# A nanobody interface on an AroM family protein

The nanobody covers an exposed strand of an AroM family protein from *Sutterella wadsworthensis*, along with a neighbouring strand and nearby charged residues. Its CDR3 loop pairs with the exposed strand, backbone to backbone. All structures here are modelled, and every change in binding is a prediction rather than a measurement.

Target: MKKFATLTIGQAPRPDLAPVFNAIAPAGTEVVHAGCLDGLTKAEVDKQFAPVESEGLLTSRMLDGTAVVLGKSAVRKALQEKIHQLEKAGCSPIVLLCTGEFEGLTTEKVRLIEPDRLLPPVFAALLNPLQVGVMVPLIEQAQSELNKWRGSCKDGRLIES

Starting nanobody: QVQLVESGGGLVQAGDSLTLSCAASGRIFSLLAIGWFRQHPGKEREFVASILWDGNKTYYADSVKGRFTISRDDVKNMVYLQMNSLKPEDTAVYYCAALVEPDELNSPTGYDYWGQGTQVTVSS

Backbone model:
């Protein structure tokens, strides 16, 4: 059974995006939705992800709607750890959600997809076993067959880093 | 779709106070984090302040901390920036911006929707 993963900086599943990824997954593929804050309480998040100095700040909505603010350095570490965990679990590709500002994230043998803005047909092609470059798209509304059933994503153009 | 309209800009003297307003429409206002950014002549937009959708968390750039206060009114779908003890270096075009999805709170790249801006000029 092939697995592909989505990875959010917050808690999975993202209710706005998970149905889209579940719908476009290739046949015979399990979709794993993971998040950096999975299983954590607000108190644990505030302790473990406290911003340091004047670093970039990230905000996320926990599954119960609670707002949290996260230090970018702590999130980068958690993202890297989750990427390795998902890779070990046999997930390929791993689709990073809202992560275009993180430097130096790596995988060993897994395609890391950082969608910024994609049309659903382009995104579906990336989830099949094509070898394409990693990009950092912003996901916005797009016109597609999925749009009339799920919602829309708009391609923000592939950005090569 | 979110539409944002700033108002309240103008010319004031150093030490004066000014209140900027941001009217939001389109998406449900209670789902938005709102930020204020400013752009000095010839420079890129910089973070000023933000307020999260629950109203309990606010963040400020160091240069305005203690002088500026961001607040929101979920009944009127308004966000306010109270600017006290204004200095000539506060002169800029001020922009209201909305953040819907998890992203950077204190960078322009994290915000999806932007107003047209309102000029604030502080004379010495």
């Amino acid at each position: 059974m092939k697995k592909f993963a989505t990875l959010t900086i917050g808690q999975a599943p993202r209710p706005d995006l998970a149905p889209v990824f579940n719908a476009i997954a290739p046949a015979g593929t399990e979709v794993v939705h993971a998040g950096c804050l999975d299983g954590l309480t607000k108190a644990e998040v505030d302790k473990q992800f406290a911003p340091v100095e004047s670093e970039g700040l990230l905000t996320s909505r926990m599954l119960d709607g609670t707002a949290v603010v996260l230090g970018k350095s702590a999130v980068r570490k958690a993202l890297q750890e989750k990427i390795h965990q998902l890779e070990k679990a046999g997930c390929s590709p791993i689709v990073l959600l809202c992560t275009g500002e993180f430097e130096g994230l790596t995988t060993e043998k897994v395609r890391l997809i950082e969608p910024d803005r994609l049309l659903p047909p382009v995104f579906a092609a990336l989830l099949n076993p094509l070898q394409v470059g990693v990009m950092v798209p912003l996901i916005e509304q797009a016109q597609s067959e999925l749009n009339k059933w799920r919602g829309s994503c708009k391609d923000g153009r592939l950005i090569e880093s | 779709q979110v539409q944002l309209v700033e108002s309240g800009g103008g010319l004031v003297q150093a030490g004066d106070s000014l209140t900027l307003s941001c009217a939001a429409s389109g998406r449900i206002f209670s789902l938005l984090a709102i930020g204020w950014f400013r752009q000095h002549p010839g420079k890129e937009r910089e973070f000023v302040a933000s307020i999260l959708w629950d109203g309990n968390k606010t963040y400020y750039a160091d240069s305005v901390k203690g002088r500026f206060t961001i607040s929101r009114d979920d009944v009127k779908n308004m966000v306010y920036l109270q600017m006290n003890s204004l200095k000539p270096e506060d002169t800029a075009v001020y922009y209201c911006a909305a953040l819907v999805e998890p992203d950077e709170l204190n960078s322009p790249t994290g915000y999806d929707y932007w107003g047209q801006g309102t000029q604030v000029t502080v004379s010495s």

Numbering runs sequentially along each chain, not by an antibody scheme. Mutations are always in the nanobody, and target residues are marked as such. Each variant is built on and compared with the template, the best design so far.

## 1. Positions 102 and 105

Mutating proline 102 to leucine and leucine 105 to methionine is predicted to weaken binding sharply. In the template, Pro102 rests against target Ile9, Arg14 and Ser60. Leu105 pairs its backbone with target Leu57 and packs against it, Thr59 and Val69. The variant has no reliable docking, perhaps because both replacements are more flexible.

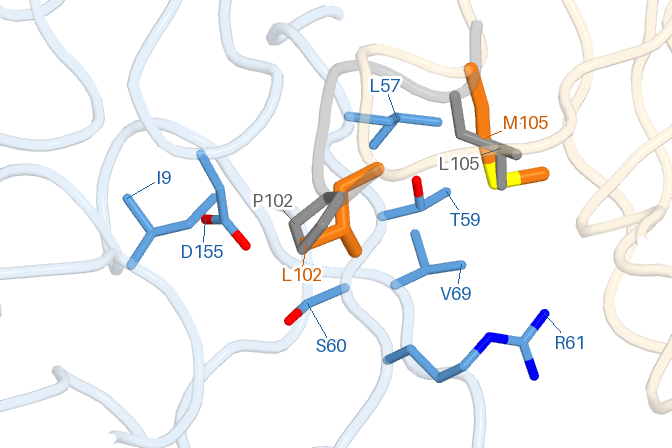
Proline 102 to leucine and leucine 105 to methionine, with old side chains gray, new ones orange and target residues, including Ile9, Leu57 and Val69, blue. Dashes in these pictures mark polar contacts in a single prediction; the discussion ignores those that don't recur across predictions.

## 2. Positions 101 and 102

With glutamate 101 to glutamine and proline 102 to alanine, computed binding is about unchanged. The pose shifts, and Gln101 trades a salt bridge with target Arg14 for packing there and a backbone hydrogen bond to target Arg61. Ala102 still touches target Ile9 and Ser60, so neither the salt bridge nor the proline ring seems essential. The template stays.

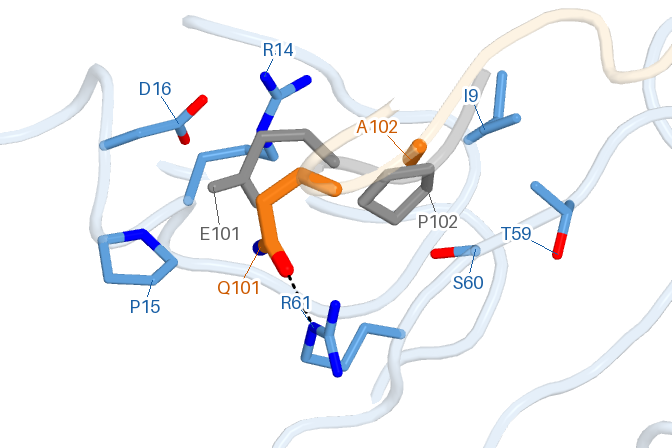
Glutamate 101 to glutamine and proline 102 to alanine near target Arg14, Ser60 and Arg61, with the old binder laid onto the new pose.

## 3. Positions 31, 52 and 106

Leucine 31 to arginine, leucine 52 to phenylalanine and asparagine 106 to glycine together score far below the template, with no dependable pose. The CDR1 mutation puts a positive charge where Leu31's backbone binds target Arg61, and the CDR2 mutation adds bulk at target Val69. Glycine lacks the side chain with which Asn106 hydrogen-bonds to the target Leu57 backbone. Any of these could be responsible.

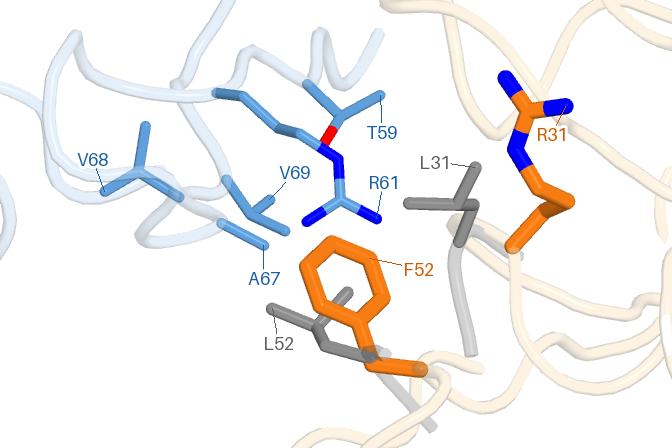
Leucine 52 to phenylalanine and leucine 31 to arginine near target Arg61, Ala67 and Val69.

## 4. Positions 99 and 106

Leucine 99 to phenylalanine with asparagine 106 to threonine is predicted to be harmless but no help, so the template stays. Despite a shifted pose, Phe99 packs on target Thr59 as leucine did. Thr106 keeps both the packing and the hydrogen bond at target Leu57, suggesting that a hydroxyl can stand in for the amide here.

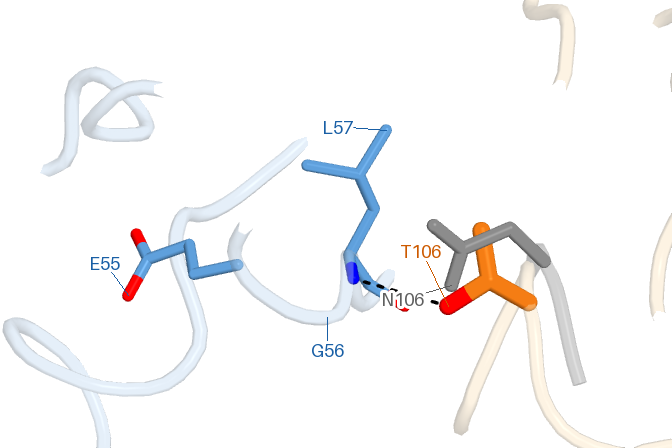
Asparagine 106 to threonine beside target Glu55, Gly56 and Leu57.

## 5. Positions 99, 101 and 102

After leucine 99 to asparagine, glutamate 101 to leucine and proline 102 to tyrosine, the modelled interface deteriorates severely. No trustworthy pose remains to compare with the old contacts at target Thr59, Arg14 and Ser60. Positions 99 and 101 have each accepted other residues, and 102 a small one, so the bulky tyrosine is a plausible but unproven cause.

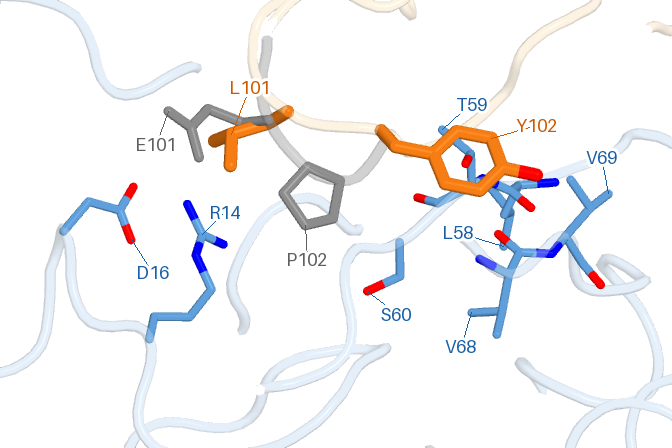
Proline 102 to tyrosine and glutamate 101 to leucine near target Arg14, Asp16 and Ser60, with the variant laid onto the template's pose.

## 6. Positions 30, 103 and 109

Serine 30 to glutamate, aspartate 103 to asparagine and threonine 109 to histidine score far above the template, and this variant replaces it. Glu30 only grazes target Arg61, Asn103 keeps the pairing with target Thr59 and adds a backbone hydrogen bond there, and His109 makes no steady contact.

These local changes hardly explain so large a gain, which may owe more to a shift in pose. Framework Asp62 now hydrogen-bonds to target Ser54, and Asn106 to the target Glu55 backbone. Like charges also separate: Lys57 from target Lys42, and Glu101 from target Asp16.

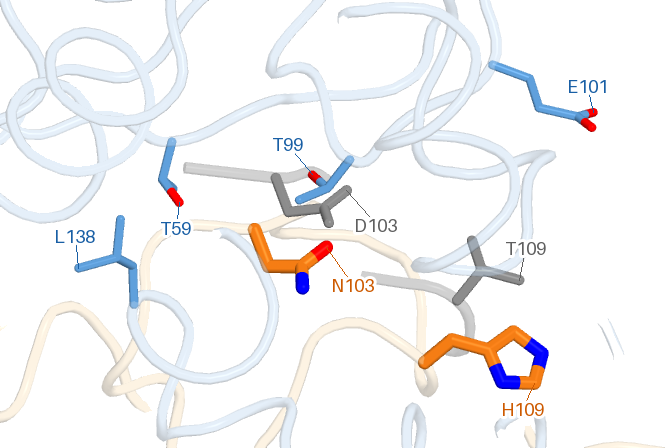
Aspartate 103 to asparagine and threonine 109 to histidine, with target Thr59, Thr99, Glu101 and Leu138.

## 7. Positions 32, 99 and 103

Leucine 32 to isoleucine, leucine 99 to isoleucine and asparagine 103 back to aspartate leave computed binding level, and none is carried forward. Ile32 adds target Thr59 to its packing on target Arg61, while Ile99 nearly loses touch with that threonine. Asp103 keeps the same backbone bonds, which suggests that asparagine alone did not drive the previous gain.

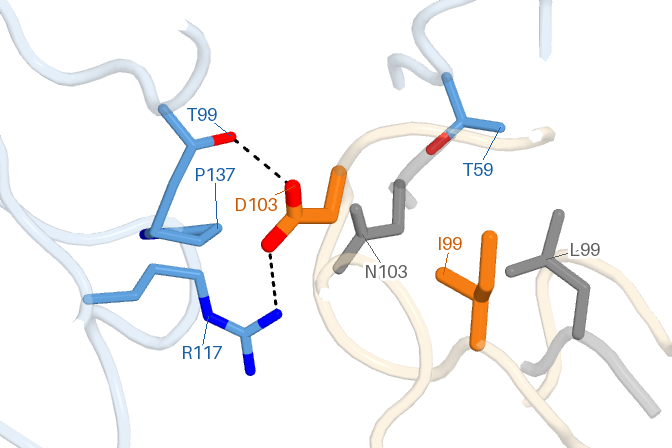
Asparagine 103 to aspartate and leucine 99 to isoleucine, with target Thr59, Thr99 and Arg117.

## 8. Positions 99 and 104

Leucine 99 to glutamate with glutamate 104 to tyrosine is predicted to strengthen binding, and both enter the template. Glu99 keeps the packing on target Thr59 and adds a hydrogen bond to it. Glu104 had touched target Leu58 and formed a salt bridge with target Lys72. Tyr104 instead packs across target Gly56, Leu58, Lys72 and Glu101, hydrogen-bonding to the last two. A ring with a polar tip appears to suit this mixed patch, though either mutation could supply the gain.

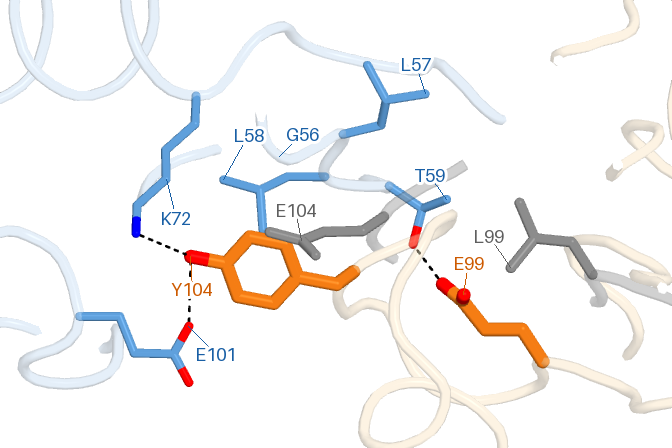
Glutamate 104 to tyrosine and leucine 99 to glutamate against target Leu58, Thr59, Lys72 and Glu101.

## 9. Positions 32 and 52

With leucine 32 to isoleucine and leucine 52 to glutamate, computed binding goes up, giving a new template. Ile32 extends its packing from target Arg61 to Thr59 and Ala67. Glu52 still lies on target Val69 and gains a salt bridge to Lys42, in a target helix. As the pose shifts, Glu101 forms a salt bridge with target Lys148, Asn103 hydrogen-bonds to that lysine's backbone, and Val100's backbone binds target Arg61. Ile32 appeared in a neutral variant earlier, so Glu52 is the likelier contributor, although it is never tested alone.

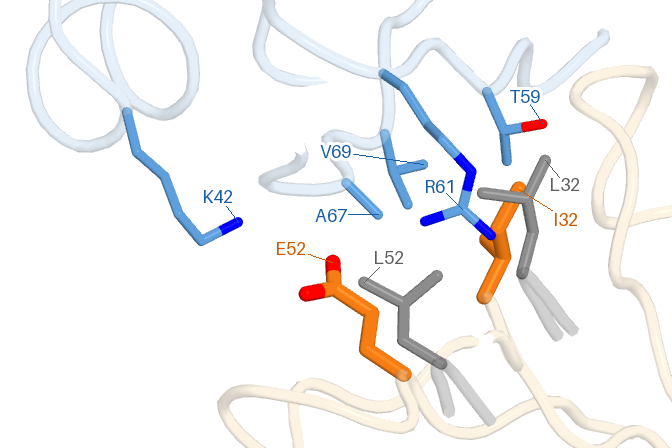
Leucine 32 to isoleucine and leucine 52 to glutamate, with target Lys42, Arg61, Ala67 and Val69.

## 10. Positions 100 and 102

Valine 100 to leucine with proline 102 to arginine is predicted to be very harmful. In the template, Val100 binds target Arg61 through its backbone, and Pro102 sits against target Ser60 and Trp149. The variant finds no convincing pose, and crowding by a larger residue at 102 is again a possible reason.

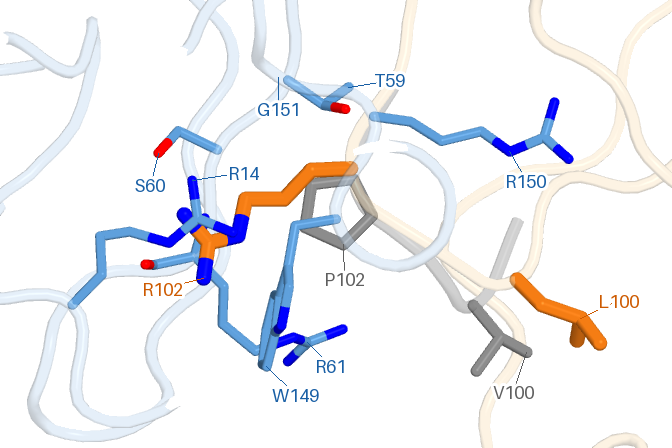
Proline 102 to arginine and valine 100 to leucine near target Ser60, Arg61 and Trp149.

## 11. Positions 100, 106 and 108

The modelled interface deteriorates greatly with valine 100 to isoleucine, asparagine 106 to tyrosine and proline 108 to glutamate, and docking becomes uncertain. Asn106 had hydrogen-bonded to the backbone of target Glu55 and Leu57 while touching target Gly56 and Leu158, a space tyrosine may not fit. Pro108 has no steady target contact but may shape the loop.

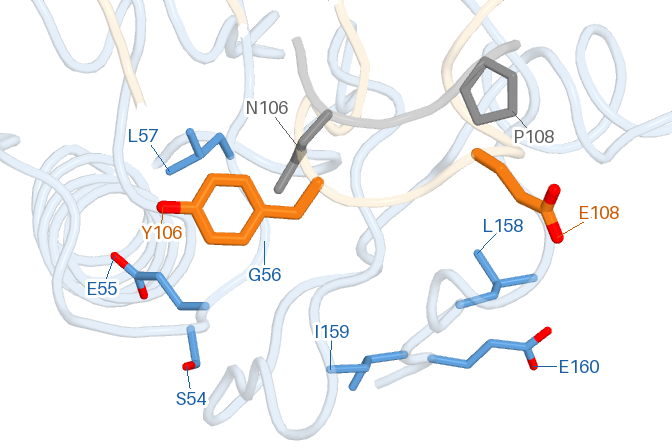
Asparagine 106 to tyrosine and proline 108 to glutamate near target Glu55, Leu57 and Leu158.

## 12. Positions 31 and 106

Leucine 31 to threonine with asparagine 106 to aspartate scores below the template. Position 31 only brushes target Arg61 in either form. Asp106 holds on to target Leu57 but loses target Glu55, Gly56 and Leu158, and the shifted pose breaks the salt bridge from Glu101 to target Lys148. Aspartate lacks asparagine's hydrogen-bond donor and brings negative charge near target Glu55, which may explain the drop.

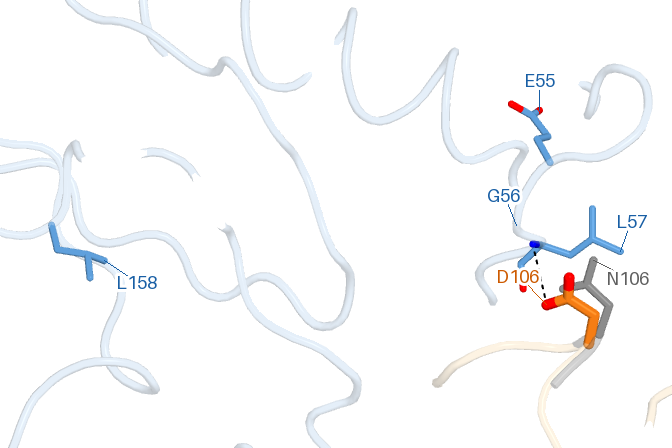
Asparagine 106 to aspartate beside target Glu55, Gly56, Leu57 and Leu158.

## 13. Positions 59 and 106

Computed binding goes down steeply for tyrosine 59 to histidine with asparagine 106 to glycine, and no pose is well supported. Tyr59 in CDR2 had covered target Leu57 and Val69. Histidine is smaller and more polar, and glycine removes Asn106's side-chain contacts, so both mutations probably loosen the hold around target Leu57.

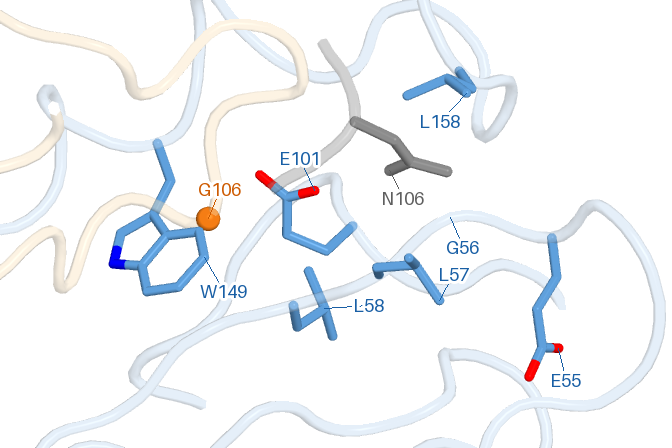
Asparagine 106 to glycine near target Glu55, Leu57 and Leu158, with the variant laid onto the template's pose.

## 14. Positions 30, 105 and 108

Glutamate 30 to aspartate, leucine 105 to glutamate and proline 108 to asparagine are predicted to weaken binding drastically, leaving the placement unresolved. Glu30 had bound target Arg61 through its backbone, which aspartate could also do. The stronger suspect is the charge replacing Leu105 against target Leu57, Thr59 and Val69, though losing Pro108 may contribute.

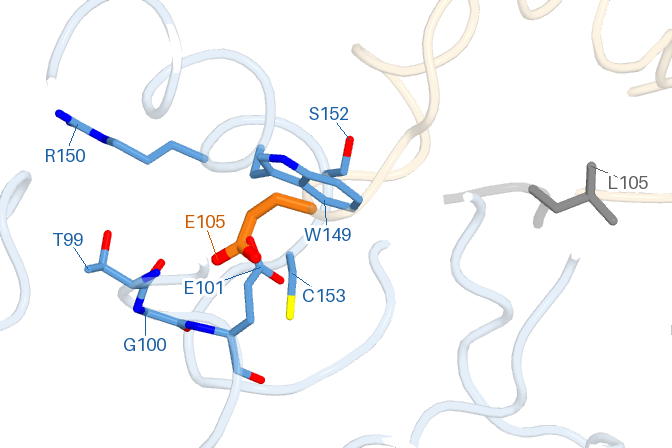
Leucine 105 to glutamate, with target Glu101, Trp149 and Ser152, in the variant laid onto the template's pose.

## 15. Positions 103 and 106

Asparagine 103 to glutamate with asparagine 106 to serine scores far below the template and does not dock reliably. Asn103 had linked target Thr59 to target Ser152 and the Lys148 backbone. Glutamate is longer and cannot donate a side-chain hydrogen bond, while Ser106 may be too short to reach both target Glu55 and Leu57.

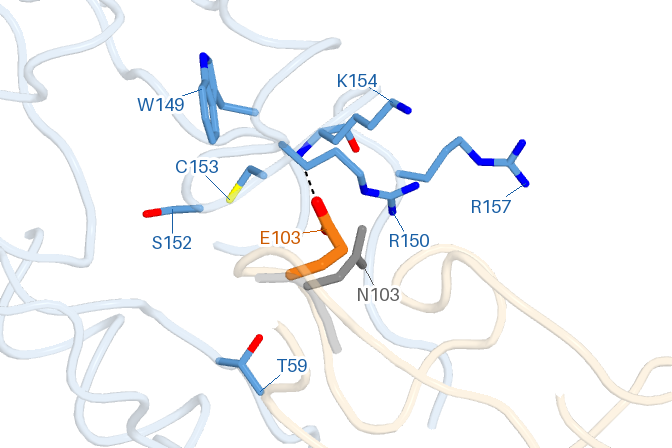
Asparagine 103 to glutamate near target Thr59, Trp149 and Ser152.

## 16. Positions 59 and 108

Tyrosine 59 to serine with proline 108 to glycine is predicted to be highly harmful, yielding no credible pose. Serine cannot cover target Leu57 and Val69 as the ring does, and glycine may make CDR3 too flexible. The two effects cannot be separated.

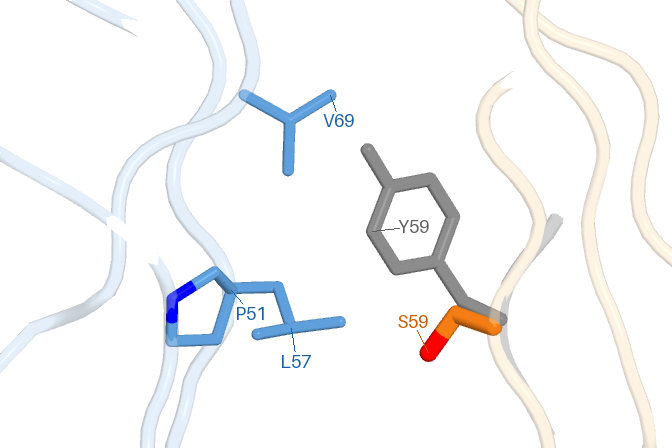
Tyrosine 59 to serine near target Pro51, Leu57 and Val69, with the variant laid onto the template's pose.

## 17. Positions 104 and 109

With tyrosine 104 to tryptophan and histidine 109 to tyrosine, the modelled interface deteriorates sharply and the pose is uncertain. Tyr104 had fitted among target Leu58, Cys153 and Leu158, hydrogen-bonding to target Lys72 and Glu101. His109 had come to pack against and hydrogen-bond with target Gly151 and Ser152. Both replacements are larger and move or remove polar groups, so either may disturb the fit.

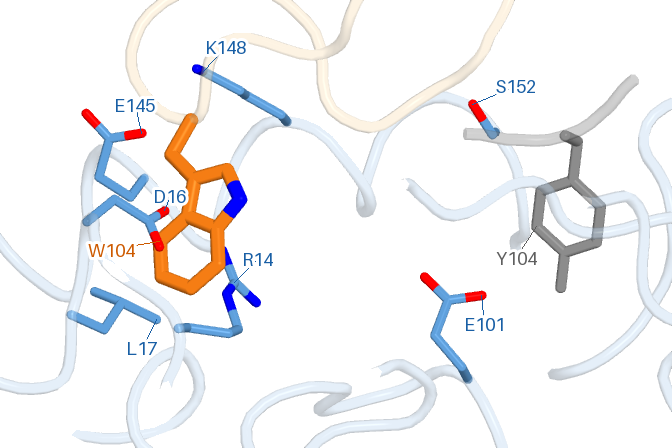
Tyrosine 104 to tryptophan, with target Glu101, Lys148 and Ser152, in the variant laid onto the template's pose.

## The best design

Variant 9 is the best overall, scoring far above the start with a confidently modelled interface. It carries Glu30, Ile32, Glu52, Glu99, Asn103, Tyr104 and His109.

Final nanobody: QVQLVESGGGLVQAGDSLTLSCAASGRIFELIAIGWFRQHPGKEREFVASIEWDGNKTYYADSVKGRFTISRDDVKNMVYLQMNSLKPEDTAVYYCAAEVEPNYLNSPHGYDYWGQGTQVTVSS

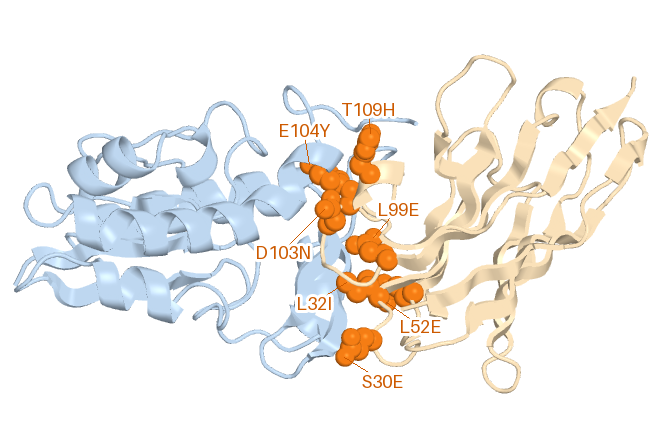
The whole final complex, with the target pale blue, the binder pale orange and side chains that differ from the start as orange spheres.

## What this target wants

The predictions favor a CDR3 whose positions 103 and 105 pair with the target strand at Thr59 and Leu57, with hydrophobic cover from Leu105 and Tyr59 over target Leu57 and Val69. Around this core, they favor a compact residue at 102, a tyrosine at 104 reaching target Lys72 and Glu101, and a neutral hydrogen-bond donor at 106, preferably asparagine. Asn103 and His109 hold the target helix at Ser152. Glutamates at 52 and 101 complement target Lys42 and Lys148, and another at 99 hydrogen-bonds to target Thr59.

The predictions argue against bulk at 102, charge at 105, shrinking Tyr59, enlarging Tyr104 or His109, replacing Pro108, and glycine, serine, aspartate or tyrosine at 106. Every variant combines mutations, so each of these preferences is an inference.